The surface that this nanobody covers on the Tox-REase-5 domain-containing protein of Actinomycetes is built from helices and loops. One helix presents a mostly polar face that includes a tyrosine ring. The end of another runs into a loop and displays two adjacent leucines, and a separate loop adds a stretch of small residues.

The target sequence is: MSSAARAYDAGAAGSRAGVAPALQYYKAGGNSLSQIKFDGFDAVNGVMIDRKVSVTTFNKTYRQATNQSLALEQNGYTGRWEVPTEAEAVRARRALGNLLITNIRVRVVP

The starting nanobody sequence is: QVQLQESGGGLVQAGGSLRLSCAVSGIIFSDNVMYWYRQAPGKQRELVAIITVNGVIIYADSAKGRFTISRDNTKNTVYLQMDNLKPEDTAVYYCNARRYFSSYWGQGTQVTVSS

Folding the sequences together gives this model.
Amino acid sequence: MSSAARAYDAGAAGSRAGVAPALQYYKAGGNSLSQIKFDGFDAVNGVMIDRKVSVTTFNKTYRQATNQSLALEQNGYTGRWEVPTEAEAVRARRALGNLLITNIRVRVVP
Amino acid sequence: QVQLQESGGGLVQAGGSLRLSCAVSGIIFSDNVMYWYRQAPGKQRELVAIITVNGVIIYADSAKGRFTISRDNTKNTVYLQMDNLKPEDTAVYYCNARRYFSSYWGQGTQVTVSS
């Protein structure tokens, strides 16, 4: 992770240096716990926050969205992707929409 | 009643090919994102491929270049063409249909690749 990406990620609400909010979850059909980490956590509203310096339409983004959505559902939380520009938000919303994911929302945070 | 029925599994020599099918009834197939997963003995179930309602296709790295997912909304069926099969592809293969928080699984079909 670049220093710019680390700085952006650290600005997420509830972020702490060296400690990342995490969810335990079962991968689809799995029988052992896996862990997924987020950049921040809004405890009042139950929102796990992930900051993305860039959003691509590559397989990584789709796989990440799928895993995060499942983990959020299993733990009773929702997610927010925070991105620096509207261009990134358009790509993020498209990926989430193509997967029919509604428990992750996108916000532009310059 | 929702049913997902996988077929096309079996025993095949390394380097061979198989075509899996998953026939779906009891839901509006065209409204569902379709997934293929697999589970080898002693391992967690892992994603193989996704095909969305809009036709976007995503592969796991292990499947890229060898496997092809497709769907036929007129037959309510999703397919997985598996070419150049390797012993490490041996697993039970499951189809999964998701629409928002509704998720339905098939019973799986065994694929065994001998060396």

Residues are numbered sequentially along each chain, without an antibody numbering scheme. On the target, the helical face runs from Asn59 to Glu73, the leucines are Leu99 and Leu100, and the small residues are Ala28 and Gly29. All structures and binding effects described here are computed, not measured. Each mutant is compared with the parent sequence, meaning the best design up to that point.

Replacing binder tyrosine 100 with phenylalanine, in CDR3, is predicted to weaken binding. The tyrosine lies against target Leu100 and Thr102. Phenylalanine keeps the ring and gives up only the hydroxyl, yet the mutant cannot be placed reliably on the target, so the loss cannot be traced to a particular contact.

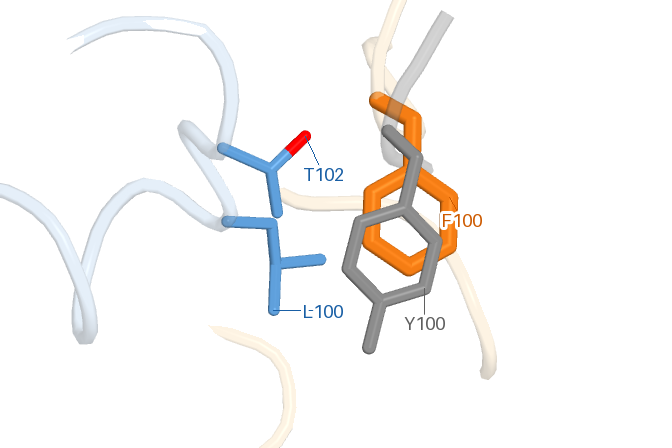
Binder tyrosine 100 to phenylalanine, with the old side chain in gray, the new one in orange, and target Leu100 and Thr102 in blue. Throughout, dashed lines are the polar contacts of just the one model drawn; a bond that most other predictions lack is treated as absent in the text.

The converse replacement next door, phenylalanine 101 to tyrosine, gives a poorer predicted binder. Binder Phe101 rests against target Glu73 and Asn103, polar residues that might seem good partners for a hydroxyl. No dependable binding mode emerges for the mutant, however. One possibility is that the longer side chain does not fit where the plain ring does.

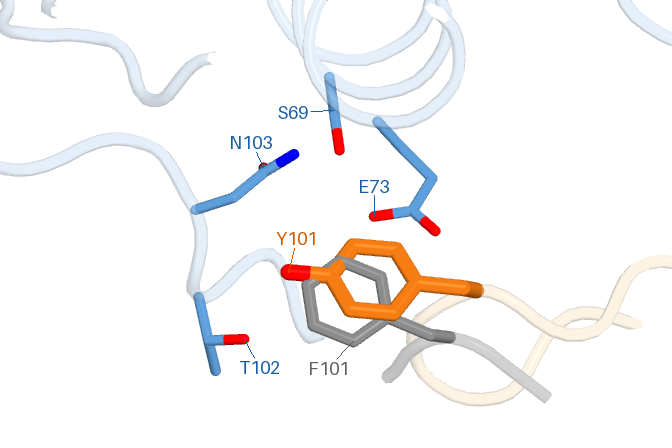
Binder phenylalanine 101 to tyrosine, with target Ser69, Glu73, Thr102 and Asn103.

With valine 33 to serine in CDR1, predicted binding is reduced. Binder Val33 meets both target leucines, Leu99 and Leu100, in a match of one aliphatic surface to another. Serine is smaller and polar and would probably cover them poorly, although the mutant's position is too uncertain to confirm this.

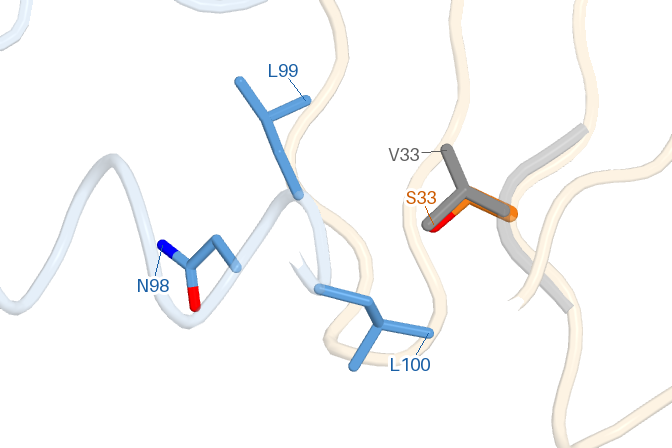
Binder valine 33 to serine, overlaid on the parent's pose, with target Asn98, Leu99 and Leu100.

Changing valine 56 to isoleucine in CDR2 is predicted to weaken binding. The valine only grazes target Tyr62 and Asn98, and an extra carbon could in principle close the gap. Instead the modelled complex becomes uncertain, a reminder that a light contact need not mean there is room to fill.

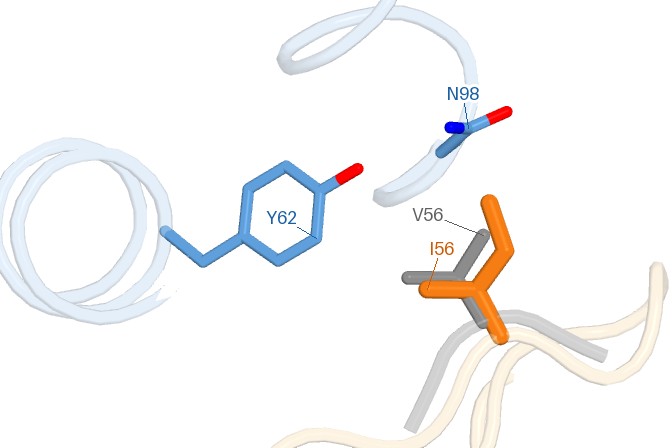
Binder valine 56 to isoleucine, with target Tyr62 and Asn98.

A mutant combining isoleucine 57 to glutamate in CDR2 with tyrosine 100 to phenylalanine in CDR3 is a better predicted binder, and it becomes the parent sequence. Binder Phe100 lies against target Leu100 and Thr102, as the tyrosine does. Binder Ile57 has no consistent partner, whereas Glu57 brushes target Asn59. Since the phenylalanine replacement is unfavorable alone, the glutamate appears to make the difference, though it is not tested by itself and the two may depend on each other. Its faint contact does little to explain the gain.

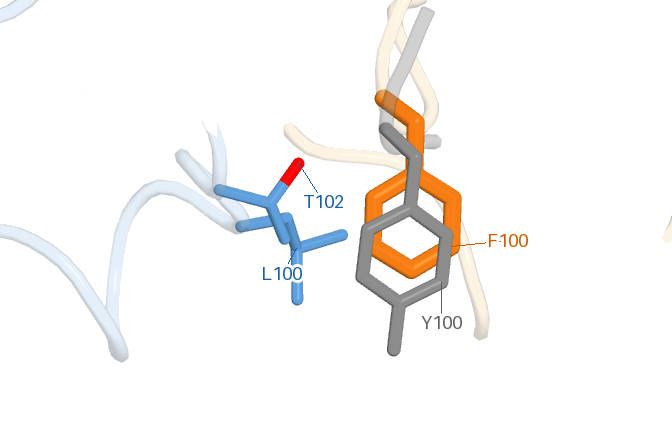
Binder tyrosine 100 to phenylalanine in the double mutant, with target Leu100 and Thr102.

In this background, valine 56 to tryptophan reduces predicted binding sharply. Binder Val56 now sits against target Phe58 and Tyr62, while the tryptophan mutant has no credible placement. Both larger side chains tried here do worse than valine, which suggests that space beside these target rings is limited.

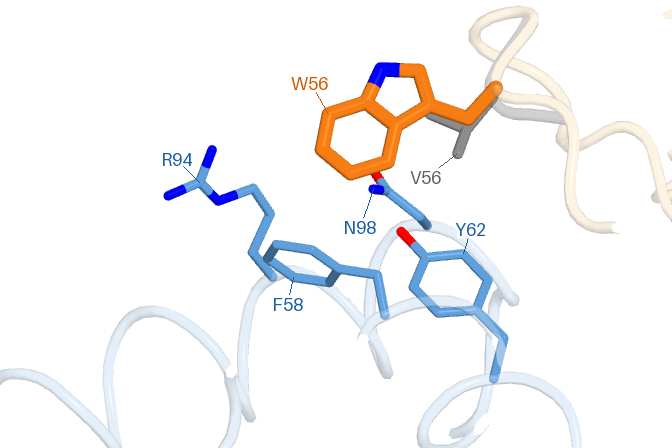
Binder valine 56 to tryptophan, with target Phe58, Tyr62, Arg94 and Asn98.

Isoleucine 58 to valine, also in CDR2, is predicted to strengthen binding and is carried forward. Both side chains contact target Asn59 and Tyr62, so removing one carbon costs neither partner. Valine keeps the branched, hydrophobic character of isoleucine, and its smaller size may let this part of the binder settle more comfortably against the helix.

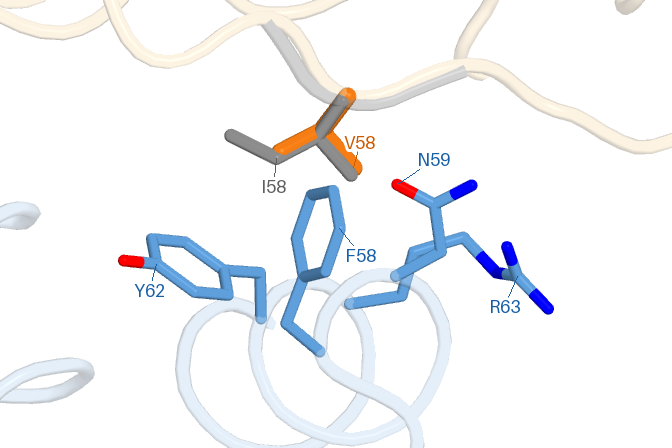
Binder isoleucine 58 to valine, with target Phe58, Asn59, Tyr62 and Arg63.

The CDR3 replacement arginine 98 to tryptophan yields a much poorer predicted binder. The arginine makes only glancing contacts with target Ala28, Thr66 and Leu100, but these belong to three different parts of the site, which places it centrally. A broad, rigid indole may not fit where a flexible chain can thread through. This remains an inference, because the mutant's arrangement on the target is unresolved.

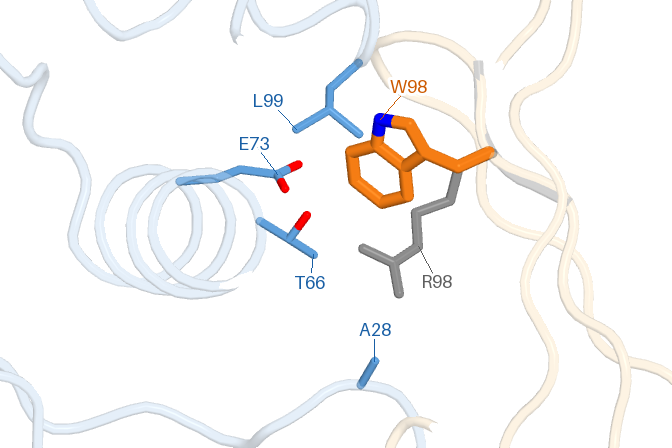
Binder arginine 98 to tryptophan, overlaid on the parent's pose, with target Ala28, Thr66, Glu73 and Leu99.

With glycine 55 to aspartate in CDR2, predicted binding is improved, and the replacement joins the parent sequence. Neither residue keeps up any contact with the target, but nearby binder Val53 now meets target Leu100. Aspartate allows fewer backbone conformations than glycine, so it may act indirectly, by favoring a loop shape that brings the valine to the leucine.

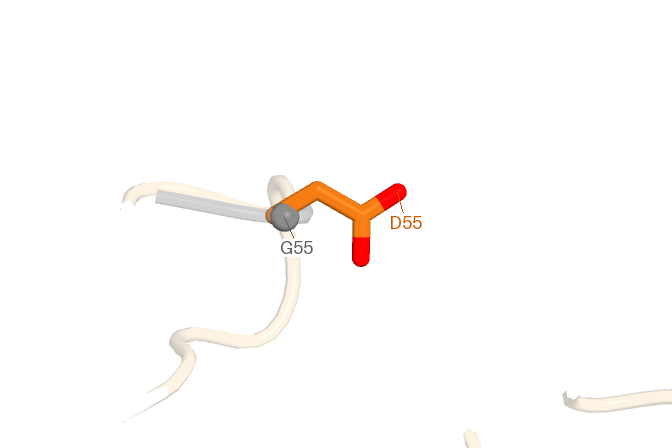
Binder glycine 55 to aspartate, with no target residue near enough to be drawn.

Reversing a charge in CDR2, glutamate 57 to lysine, is predicted to weaken binding. The glutamate lightly touches target Phe58 and Asn59, and the lysine just reaches Asn59. Such marginal contacts explain little. A longer-range electrostatic preference is plausible, since this region of the target carries basic residues such as Arg63, and it would fit glutamate faring better than both isoleucine and lysine.

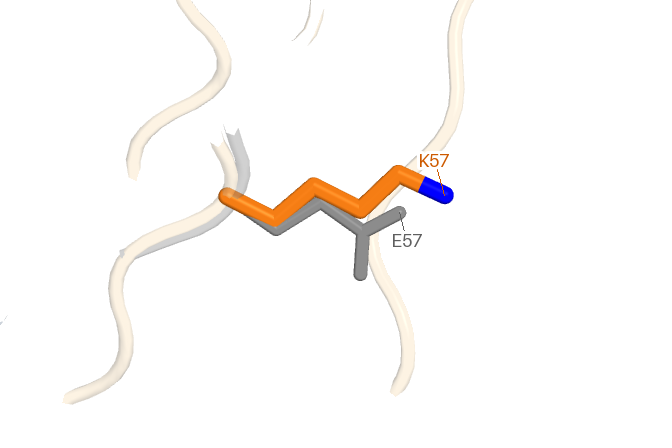
Binder glutamate 57 to lysine, with no target residue close enough to appear.

Tyrosine 35 to threonine, in CDR1, makes a better predicted binder and is retained. The tyrosine leans on target Thr66, whereas the threonine has no lasting contact with the target. Meanwhile binder Arg98 gains a hydrogen bond to the backbone of target Leu99. Removing the bulky ring may give the arginine room to reach that backbone, so that one contact is traded for a more useful one.

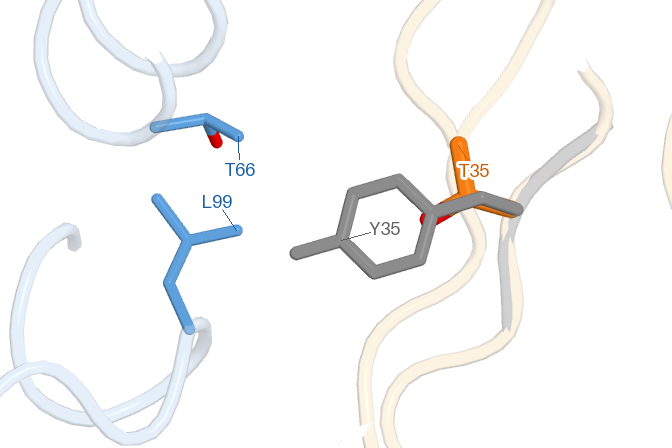
Binder tyrosine 35 to threonine, with target Thr66 and Leu99.

On changing binder valine 58 to methionine, predicted binding is greatly reduced. Methionine still meets target Asn59 and Tyr62, but two neighboring interactions with target Arg63 disappear: a hydrogen bond from the backbone of binder Tyr59 and a salt bridge from binder Asp61. The longer side chain probably holds this segment out of position, and such polar interactions tolerate little displacement.

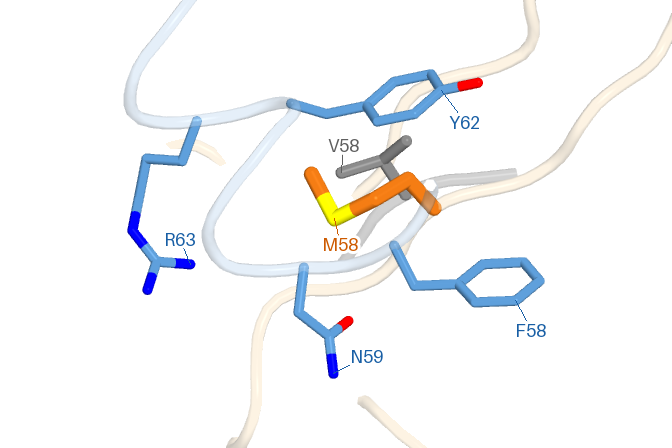
Binder valine 58 to methionine, with target Phe58, Asn59, Tyr62 and Arg63.

Returning binder valine 58 to isoleucine gives a poorer predicted binder. Target Asn59 and Tyr62 remain its partners, so the contacts alone do not distinguish the two residues. Valine is nevertheless preferred in two different backgrounds, which supports the idea of a close fit at this position.

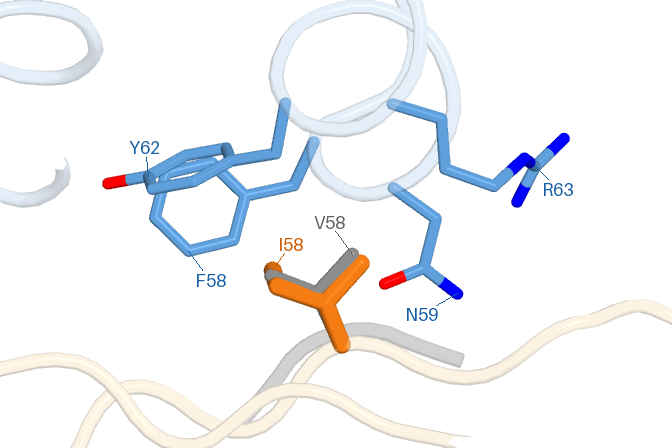
Binder valine 58 to isoleucine, with target Phe58, Asn59, Tyr62 and Arg63.

In CDR3, phenylalanine 101 to lysine is predicted to weaken binding. The lysine stays against target Glu73 and forms a salt bridge with it, but the ring's contact with target Asn103 is lost. A salt bridge at a protein surface often yields little, because both charges must shed water and a flexible chain must be held still. Taken with the tyrosine mutant, this suggests that a plain nonpolar ring suits the spot despite its polar surroundings.

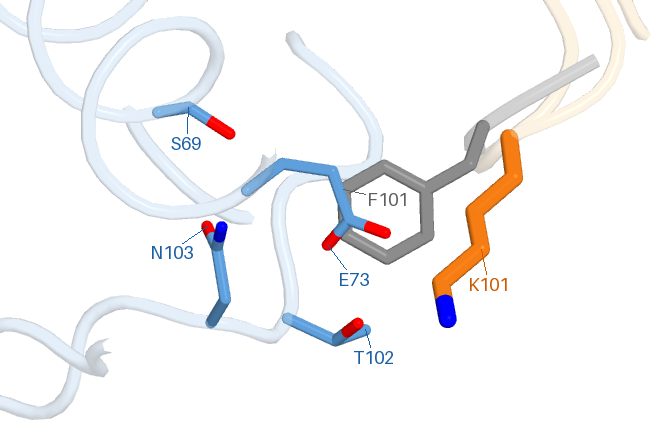
Binder phenylalanine 101 to lysine, with target Ser69, Glu73, Thr102 and Asn103.

Pairing valine 58 to leucine in CDR2 with arginine 99 to glycine in CDR3 produces a far poorer predicted binder. In the parent sequence, Val58 contacts target Asn59 and Tyr62, and Arg99 skims target Leu100. The mutant gives no trustworthy complex to compare. Leucine may crowd the helix, or glycine may loosen CDR3, and the two effects cannot be separated.

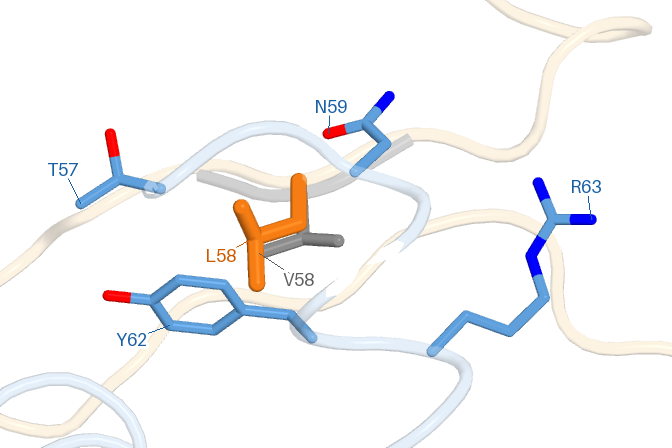
Binder valine 58 to leucine in the double mutant, with target Thr57, Asn59, Tyr62 and Arg63.

With aspartate 31 to valine in CDR1, predicted binding is reduced. Either side chain makes only fringe contact with target Leu100, so offering that leucine a hydrophobic neighbor brings no closer packing. The contacts do not account for the loss.

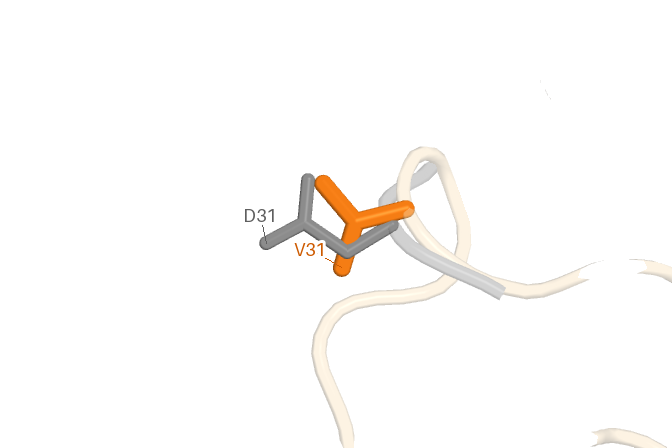
Binder aspartate 31 to valine, with no target residue near enough to be shown.

The best design overall is the parent sequence reached with tyrosine 35 to threonine, which also carries glycine 55 to aspartate, isoleucine 57 to glutamate, isoleucine 58 to valine and tyrosine 100 to phenylalanine. It is a far better predicted binder than the starting nanobody, and its interface is modelled with confidence.

Its sequence is: QVQLQESGGGLVQAGGSLRLSCAVSGIIFSDNVMTWYRQAPGKQRELVAIITVNDVEVYADSAKGRFTISRDNTKNTVYLQMDNLKPEDTAVYYCNARRFFSSYWGQGTQVTVSS

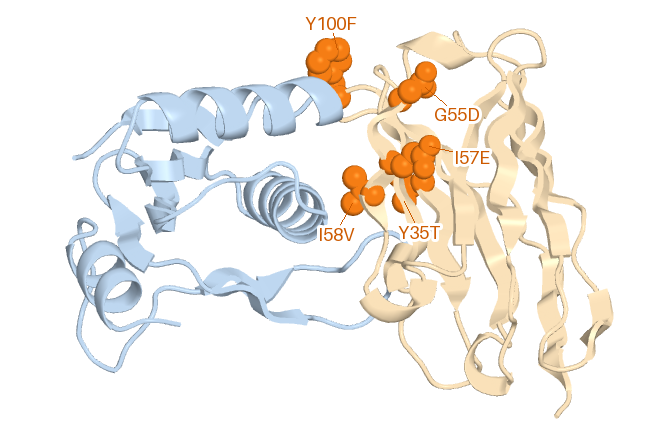
The whole final complex, with the target in pale blue, the binder in pale orange and the side chains that differ from the start as orange spheres.

Against this target, the predictions favor hydrophobic cover for Leu99 and Leu100, supplied by binder Val33, Ile50, Val53 and Phe100, together with a hydrogen bond from binder Arg98 to the Leu99 backbone. Along the helical face, they favor compact valines at binder positions 56 and 58 against target Tyr62, and a phenylalanine at 101 against target Glu73 and Asn103. Target Arg63 is engaged by the binder's Tyr59 backbone, Asp61 and Leu47. Other binder residues, none of them varied here, extend the footprint: Thr52 and Asn54 meet target Asn98, Tyr37, Arg45 and Trp105 cover target Ala28 and Gly29, and Gln44 forms a hydrogen bond to target Ser34.

At binder positions with little or no direct contact, the predictions favor threonine over tyrosine at 35 and acidic residues at 31, 55 and 57. They disfavor serine at 33, tyrosine or lysine at 101, and above all added bulk at 56, 58 or 98. The preferred binder covers the target's leucine pair with nonpolar groups and keeps its side chains small where CDR2 meets the helix, preserving the polar interactions with target Arg63.